Minibinder variants against a Fis family transcriptional regulator

The target, a Fis family transcriptional regulator: MRWDSLFSDLEAQFSAERALEKESEIADRARIELAGIELADRLRGSAGTEIKIVMVDGDVIRGELGHVGSEWLVLTEGARQWLVPYTSVLSYQGLGRVSLRPSSRIQHSLGIASALRALSRDRSELVVHLKVRTGDGYKLHGVIDRVGRDHFDLAVVPHGEARRAGNVAAVMTVPFGSFAALCSAGSQDFRGGGN

The starting 84-residue minibinder: SFEDRFLDLYERLKEAFKNGSPDFSRVFDQLEDLWFEVLDEFWESTDEDERRELEELLDAIDRILDKFGGPATNFWPNRRRRRA

Predicted starting complex, target first:
């Protein structure tokens, strides 16, 4: 591959910086005490456990807490996977007492736009749950085509179909502040698809 | 050219590993922007040699984004890729 040597050089550089950061993180964990505990640290400490969140629209999501990013968290609810911005959550139930800092400060600096771009690059079929004040959710089904700095374009497609030029019903532009959560569309497991 | 932009971002990414989060996230965002611009050109191109070069560049950028984004970009278990 034409670019392989550049990639290998980046890996070496990154590994060296990660090793230094990891040593600093070990020392810093002993210093995270009462006044220094942030909510995301508590969430990170509870990763791998089941939690319950109450959303701004009144909905409740219960699932296993996965990755805790800079601006969002992941829950796995059976076959469904959720990406939830912190600003969409009213309360959490089930957090433990452990607090953890991010494992990599530079990777933790990546915001929700990077997460959305990863879903777009993967052509992930999503259900976008829009924020509504009446408690009735408005949902868009589709694939993210483009991600700007504060918005994304969703190509609305029939449920369960891959995005093609011929099956896009509409393109909806969604500001980041307008969605409450993203959900994986249906089962993403081939073996589970016989449901 | 796309390659010139990629090489510039590659060098800036190396520096961002040393300088920390503001530089890293900025360079990472610019790599993501470049990836989408190259993809748009790839879909419009009809020259087989150009398409092959663009595809190789897309794969190189994609590899960097996946590796160095880590859990922030690879957070749903068993993701499926349907790009190609």
């Amino acid at each position: 591959m034409r670019w392989d040597s550049l990639f290998s050089d980046l890996e070496a550089q990154f590994s060296a910086e990660r090793a230094l950061e990891k040593e600093s993180e070990i020392a810093d964990r002993a210093r995270i005490e009462l006044a220094g505990i942030e909510l995301a640290d508590r969430l990170r400490g509870s990763a791998g456990t089941e939690i319950k969140i109450v959303m701004v629209d009144g909905d409740v999501i219960r699932g296993e807490l996965g990755h805790v990013g800079s601006e969002w968290l992941v829950l796995t609810e059976g076959a469904r996977q959720w990406l939830v911005p912190y600003t969409s959550v009213l309360s959490y139930q089930g957090l433990g007492r452990v607090s953890l800092r991010p494992s990599s400060r530079i990777q933790h600096s990546l915001g929700i736009a990077s997460a959305l771009r990863a879903l777009s690059r993967d052509r992930s079929e999503l259900v976008v749950h829009l924020k509504v004040r009446t408690g009735d959710g408005y949902k868009l089904h589709g694939v993210i085509d483009r991600v700007g700095r504060d918005h994304f374009d969703l190509a609305v497609v029939p449920h369960g179909e891959a995005r093609r030029a011929g099956n896009v019903a509409a393109v909806m532009t969604v500001p980041f502040g307008s969605f409450a959560a993203l959900c994986s569309a249906g089962s993403q497991d081939f073996r589970g698809g016989g449901n | 050219s796309f390659e010139d932009r990629f090489l510039d971002l590659y060098e800036r990414l190396k520096e961002a590993f040393k300088n920390g989060s503001p530089d890293f996230s900025r360079v990472f965002d610019q790599l993501e922007d470049l990836w989408f611009e190259v993809l748009d050109e790839f879909w419009e191109s009809t020259d087989e040699d150009e398409r092959r070069e663009l595809e190789e560049l897309l794969d190189a950028i994609d590899r960097i984004l996946d590796k160095f984004g880590g859990p922030a970009t690879n957070f749903w278990p068993n993701r499926r890729r349907r790009r190609a």

Nothing was measured in the lab: every structure and every effect described here is a computed prediction.

1. The first variant combined Ile64→Val in the binder's helix 3 with Arg83→Trp in its C-terminal loop, and it ranked far better than the start. The shorter valine only grazed target Leu6 and Leu10, whereas isoleucine had packed against target Phe7 and Leu10. Trp83 lay against target Arg123, where the arginine had found no steady partner. Replacing a positive charge near another may have helped, but neither substitution was tested alone. Both were carried forward as the parent sequence.

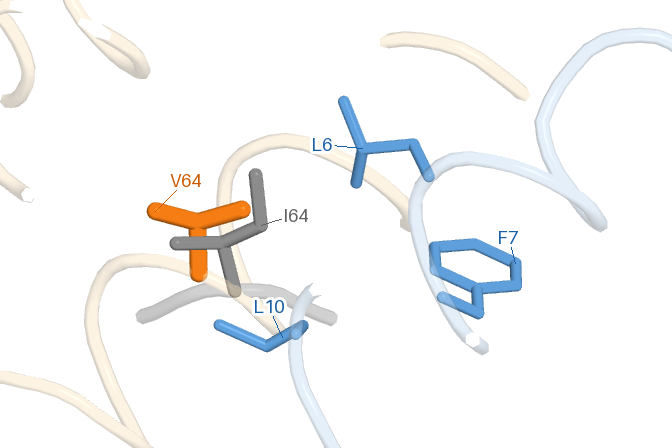
Ile64→Val beside target Leu6, Phe7 and Leu10, with the old side chain gray, the new one orange and target residues blue. Throughout, dashed lines are the polar contacts of just the one model drawn; only those that persist from model to model count as bonds in the text.

2. With Glu56→Asp in helix 3 and Pro71→Leu in the C-terminal loop, the variant ranked worse and was dropped. Asp56 no longer reached target Met1. Leu71 still met target His67, but binder Ala72 lost target Trp72 and Leu110, and binder Thr73 lost target Ser114. Proline's rigid ring may have helped seat those neighbours.

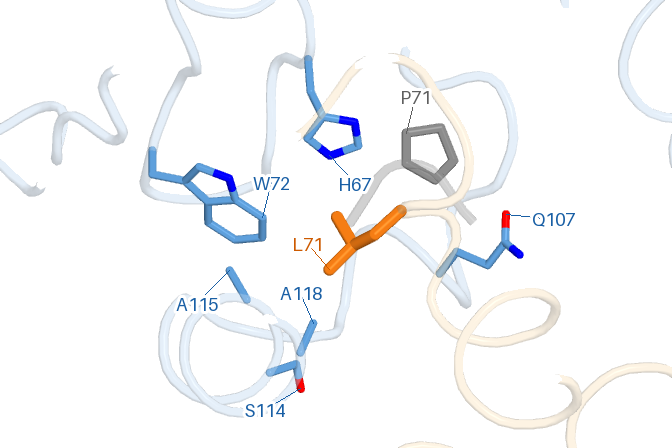
Pro71→Leu with target His67, Trp72, Gln107, Ser114, Ala115 and Ala118.

3. For Ala72→Pro and Arg80→Lys, both in that loop, the predicted effect was negative, and the parent sequence stayed. Alanine had fitted against target Trp72 and Leu110; proline met target His67 and Gln107 instead, and binder Phe24 lost target Ile106 and Leu110. Binder position 80 hardly touched the target with either side chain, so the proline seemed the likelier cause.

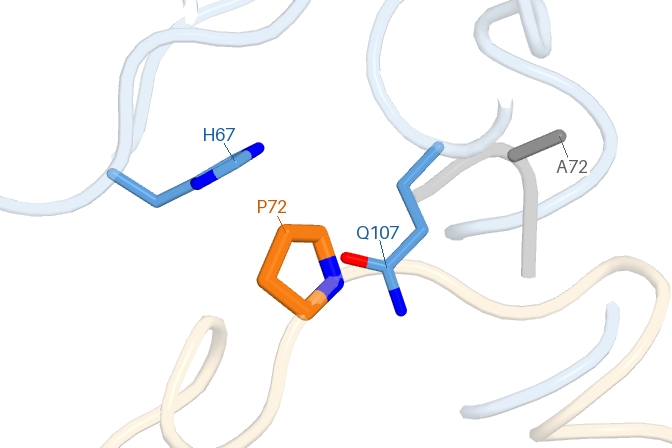
Ala72→Pro with target His67 and Gln107, the parent binder laid onto the variant's pose.

4. Pairing Tyr10→His in helix 1 with Pro71→His in the loop gave a variant that ranked far worse and was discarded. Tyr10 had rested on target Leu6, Asp9 and Leu10, hydrogen-bonding to Asp9 and the Leu10 backbone. The variant could not be placed reliably on the target, so its contacts offered no explanation.

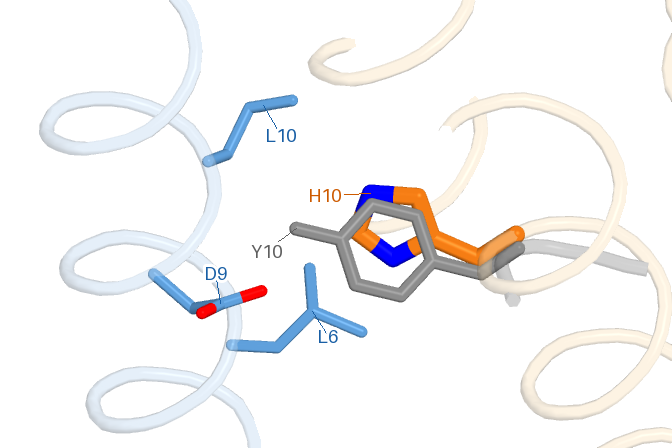
Tyr10→His with target Leu6, Asp9 and Leu10, the variant laid onto the parent's pose.

5. Lys14→Tyr in helix 1 and Trp76→Ser in the loop were together predicted to destabilize the complex greatly, and neither was kept. The tryptophan had covered target Val74, Gln81, Trp82, Leu119, Leu126 and Ser184, a largely nonpolar patch that serine was too small to span. That loss probably dominated, although Tyr14 also exchanged a salt bridge to target Asp9 for a hydrogen bond and packing with target Gln13.

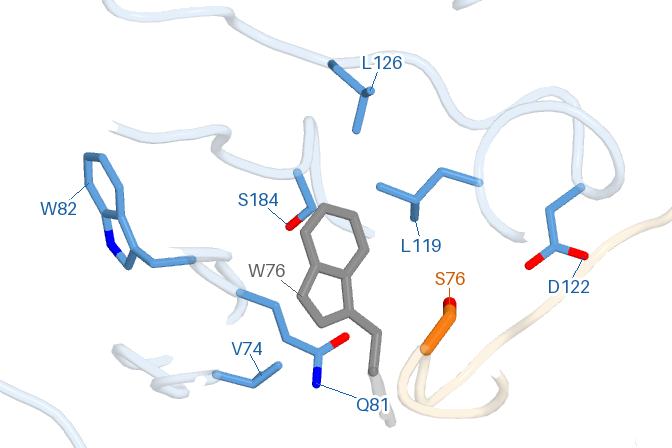
Trp76→Ser with target Val74, Gln81, Trp82, Leu119, Asp122, Leu126 and Ser184.

6. A variant carrying the loop substitutions Pro71→Leu and Phe75→Ala ranked far worse and was set aside. Phe75 had nestled among target Val74, Leu83, Ala115 and Leu119, whereas alanine merely brushed the first two. Leu71 added a backbone hydrogen bond to target His67. The earlier Leu71 variant had suffered less, which pointed to the emptied hydrophobic site as the main cost.

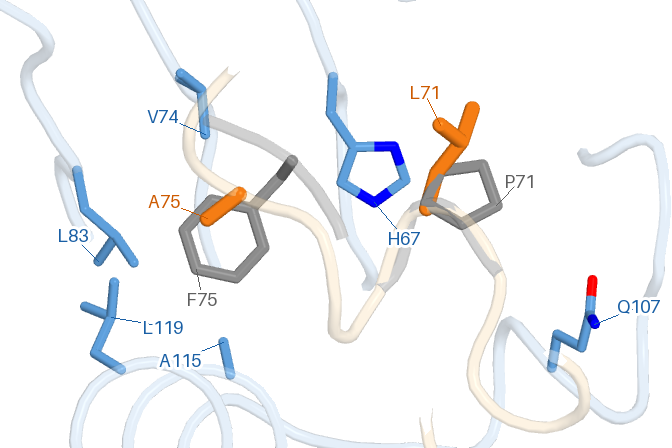
Phe75→Ala and Pro71→Leu with target His67, Val74, Leu83, Gln107, Ala115 and Leu119.

7. Asp29→Glu in helix 2 came with Val64→Thr in helix 3, and the predicted effect was positive. The longer Glu29 kept the salt bridge to target Arg117, while nearby binder Glu32 gained packing and a hydrogen bond with target Ser114. Thr64 only skimmed target Phe7. In helix 1, Tyr10 moved its hydrogen bonding to the backbone of target Leu6, and Lys14 lost its salt bridge to target Asp9. A better seating of helix 2 may have accounted for the gain. Both substitutions entered the parent sequence.

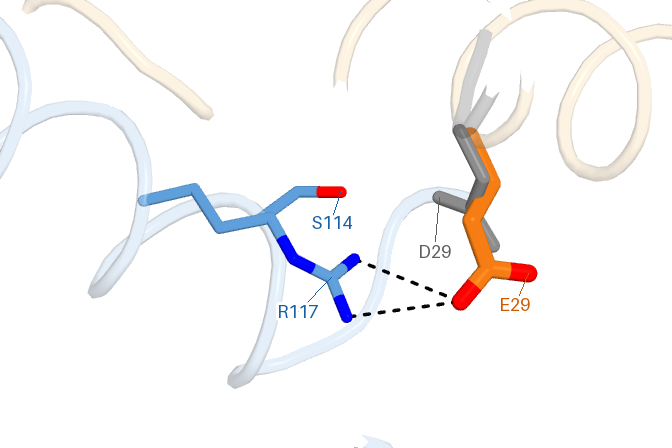
Asp29→Glu with target Ser114 and Arg117.

8. Lys14→Leu in helix 1 and Ala60→Gln in helix 3 left the ranking about the same and were not retained. Leucine replaced a backbone hydrogen bond to target Gln13 with packing against target Leu10, Gln13 and Phe14. Gln60 kept target Trp3 but lost target Phe7, which binder Phe6 and Leu7 picked up. Contacts seemed to be redistributed without net benefit.

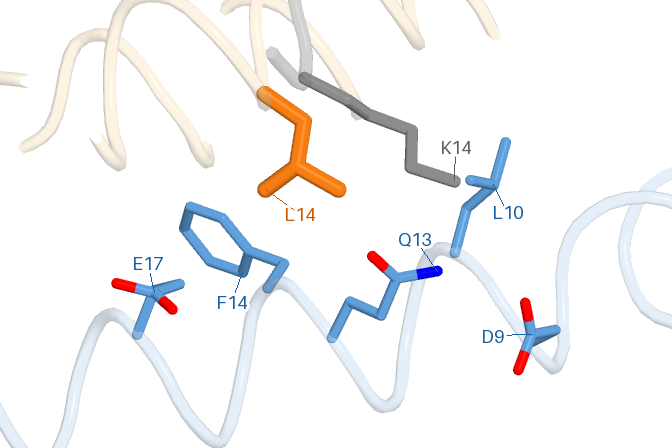
Lys14→Leu with target Asp9, Leu10, Gln13, Phe14 and Glu17.

9. For Lys67→Phe in helix 3 with Arg79→Asn in the loop, the predicted effect was neutral, so the parent sequence stood. Phenylalanine lay against target Leu10 and Phe14, as lysine's long chain had. Salt bridges to target Glu11 and Asp122 disappeared, while binder Arg63 gained one to target Asp4. Either the lost pairs contributed little or the new contacts offset them.

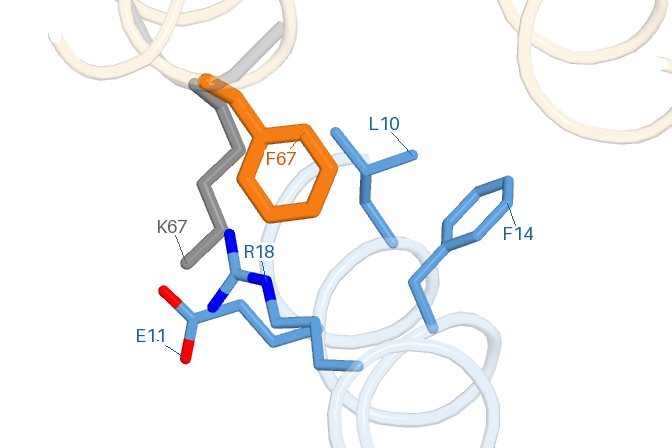
Lys67→Phe with target Leu10, Glu11, Phe14 and Arg18.

10. The helix 3 substitutions Leu57→Phe and Arg63→Ser ranked about level with the parent sequence and were not kept. Phe57 still met target Trp3, Ser63 still met target Phe7, and binder Trp83 regained a lapsed contact with target Arg123. Keeping the same aromatic partners may explain why such different side chains were tolerated.

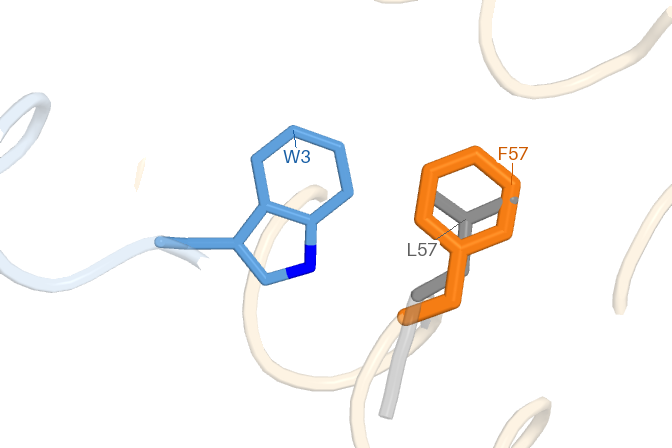
Leu57→Phe beside target Trp3.

11. Combining Ser21→Leu, in the loop after helix 1, with Arg79→Ile in the C-terminal loop made no appreciable predicted difference, and neither was adopted. Leu21, like serine, scarcely reached target Ile106. Ile79 stayed against target Asp122 without a salt bridge, again suggesting that this charge pair was dispensable.

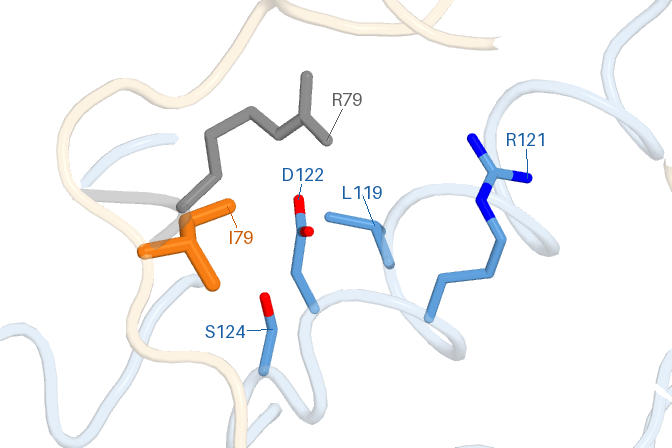
Arg79→Ile with target Leu119, Arg121, Asp122 and Ser124.

12. With Tyr10→Phe in helix 1 and Phe28→Tyr in helix 2, the variant ranked about the same, leaving the parent sequence in place. Phe10 gave up the hydrogen bond to the backbone of target Leu6 but packed against both that residue and target Leu10. Tyr28 remained on target Leu110. At both positions the ring appeared to matter more than a hydroxyl.

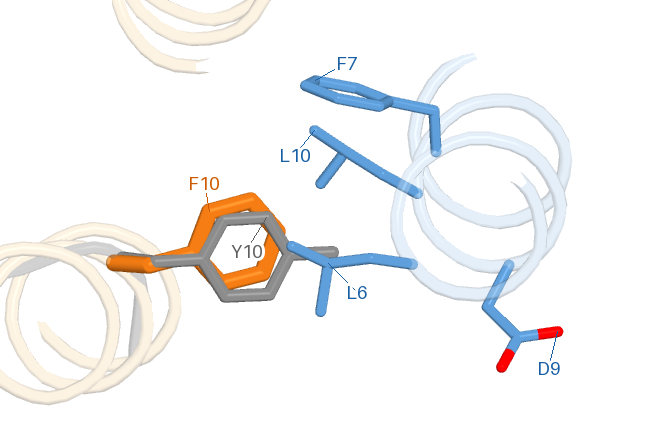
Tyr10→Phe with target Leu6, Phe7, Asp9 and Leu10.

13. Phe6→Ile in helix 1 and Phe28→Leu in helix 2 had a strongly negative predicted effect and were dropped. Ile6 kept target Trp3 and added target Phe7, but Leu28 hardly reached target Leu110. Binder Phe24 lost that leucine too, and binder Glu32 lost its hydrogen bond to target Ser114. This suggested that a ring at position 28 supported helix 2 against the target, though a cost from Ile6 could not be excluded.

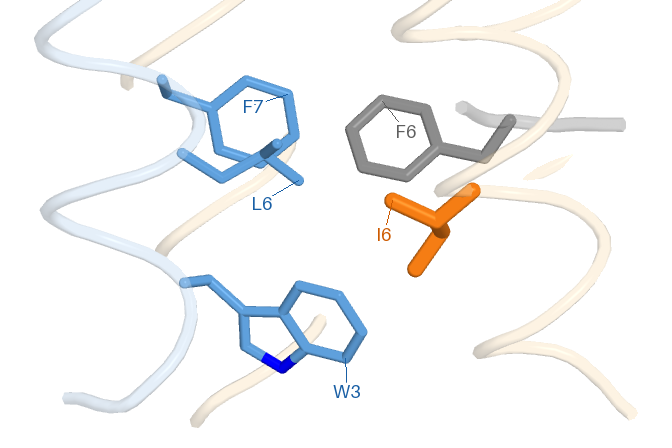
Phe6→Ile with target Trp3, Leu6 and Phe7.

14. Glu32→Gln and Phe36→Leu, both in helix 2, were predicted neither to stabilize nor to destabilize the complex, and were not carried forward. The uncharged Gln32 lost the salt bridge to target Arg117 but still lay against it and hydrogen-bonded to the backbone of target Ser114. Leu36 met target Arg123 in place of Arg117 and Arg146. New interactions of binder Glu29 with target Ser114, and of binder Lys14 with target Asp9, may have compensated.

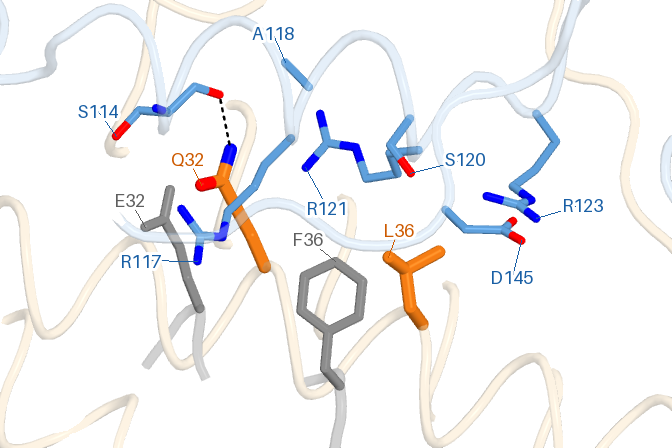
Glu32→Gln and Phe36→Leu with target Ser114, Arg117, Ala118, Ser120, Arg121, Arg123 and Asp145.

15. A variant with Leu57→Val in helix 3 and Phe75→Gln in the loop ranked far worse and was discarded. Neither new side chain held a steady contact, the binder shifted on the target, and binder Glu29 lost its salt bridge to target Arg117. Polar glutamine was presumably a poor match for the hydrophobic site that Phe75 had filled, in keeping with the large drop when alanine stood there.

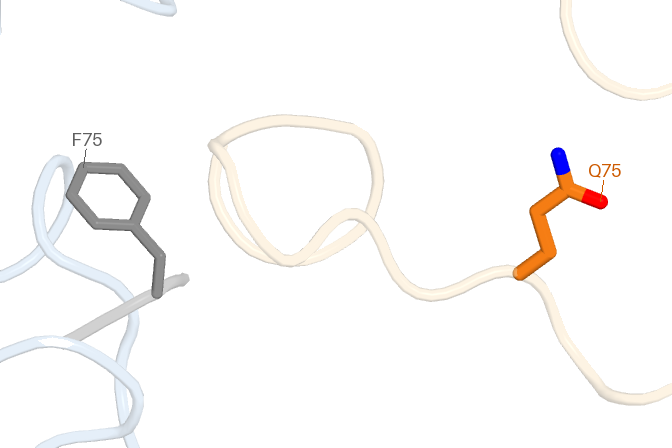
Phe75→Gln, with the parent binder laid onto the variant's pose and no target residue drawn.

16. In helix 1, Glu3→Asp together with Tyr10→Phe had a neutral predicted effect, and the parent sequence was retained. Though shorter, Asp3 preserved both the salt bridge to target Arg2 and the contact with target Trp3. Phe10 again rested on target Leu6 and Leu10, further evidence that the tyrosine hydroxyl was optional.

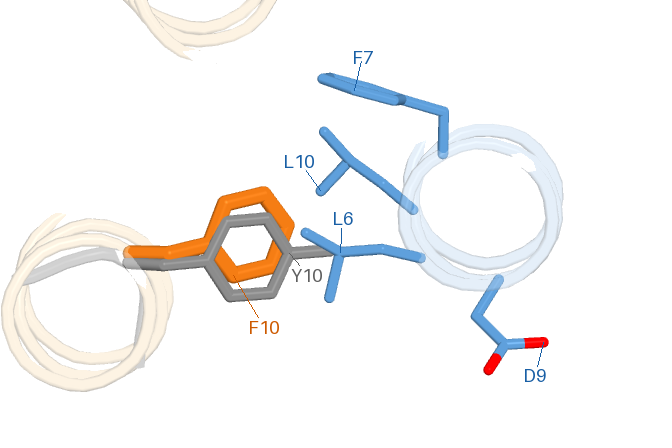
Tyr10→Phe in this variant, beside target Leu6, Phe7, Asp9 and Leu10.

17. The loop substitutions Pro71→Asn and Trp76→Thr were predicted to destabilize the complex and were not kept. Asn71 only grazed target His67. Threonine did not reproduce tryptophan's packing against target Gln81, Leu119, Leu126 and Ser184, and binder Pro77 also came away from Gln81. As with serine, a small polar residue seemed inadequate at position 76, although losing Pro71 may have contributed.

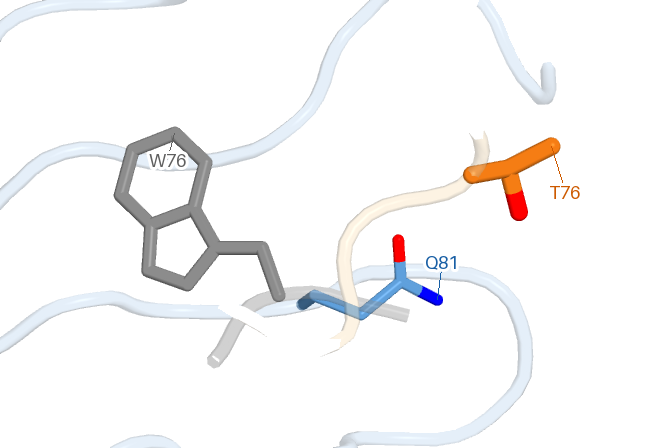
Trp76→Thr with target Gln81, the parent binder laid onto the variant's pose.

18. With Ser25→Ala and Leu39→Arg, both in helix 2, the variant ranked better, and both were kept. Ala25, like serine, only brushed target Ser109 and Leu110. Leu39 had lacked a steady partner, whereas the longer arginine hydrogen-bonded to the backbone of target Asp145, despite approaching the like charges of target Arg123 and Arg146. That bond may have outweighed the repulsion, or alanine's preference for helices may have helped.

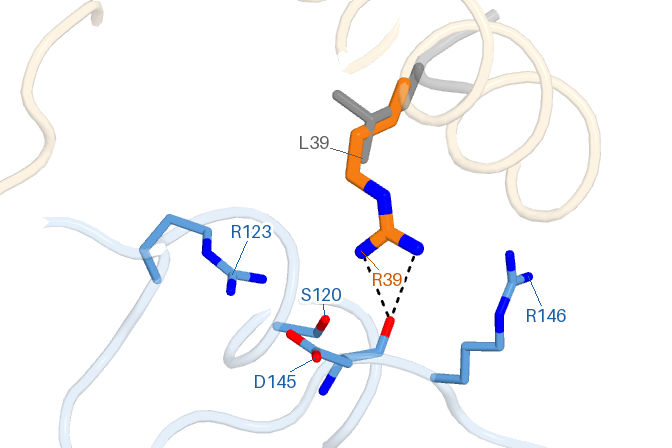
Leu39→Arg with target Ser120, Arg123, Asp145 and Arg146.

This last variant was the best overall and ranked far better than the start, with a confidently predicted interface. Its net substitutions were Ser25→Ala, Asp29→Glu, Leu39→Arg, Ile64→Thr and Arg83→Trp, although Thr64 and Trp83 made no steady target contact in the final model.

The final sequence: SFEDRFLDLYERLKEAFKNGSPDFARVFEQLEDLWFEVRDEFWESTDEDERRELEELLDAIDRTLDKFGGPATNFWPNRRRRWA

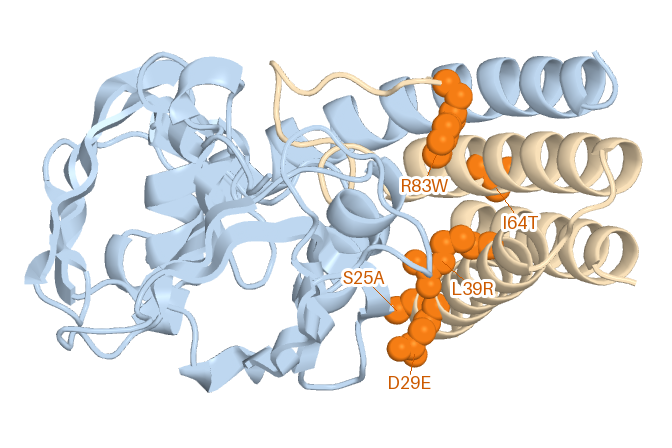
The whole final complex, with the target pale blue, the binder pale orange and the side chains that differ from the start as orange spheres.

Above all, the predictions favored large aromatic residues in the binder's C-terminal loop: Phe75 against target Val74, Leu83, Ala115 and Leu119, and Trp76 over the adjoining patch that includes target Gln81 and Leu126. Every variant with a small or polar residue at either position ranked worse or far worse, as did every variant replacing binder Pro71 or Ala72, though each carried a second substitution.

On the helices, the predictions favored phenylalanine or tyrosine at binder position 10, against target Leu6 and Leu10, and at binder position 28, against target Leu110. The variants containing His10 or Leu28 fared badly. Binder Phe6, Phe17, Phe24 and Phe68 supplied further nonpolar packing in the best model.

Around this core, the best-ranked design set acids against target arginines: binder Glu29 and Glu32 at Arg117, binder Asp62 and Asp66 at Arg121, and binder Asp40 at Arg146. It also had a long hydrogen-bond donor at binder position 39. Variants removing the charge at binder position 32, 63, 67 or 79 ranked about level, so the predictions favored preserving the aromatic packing and the loop's shape over any one of those charges.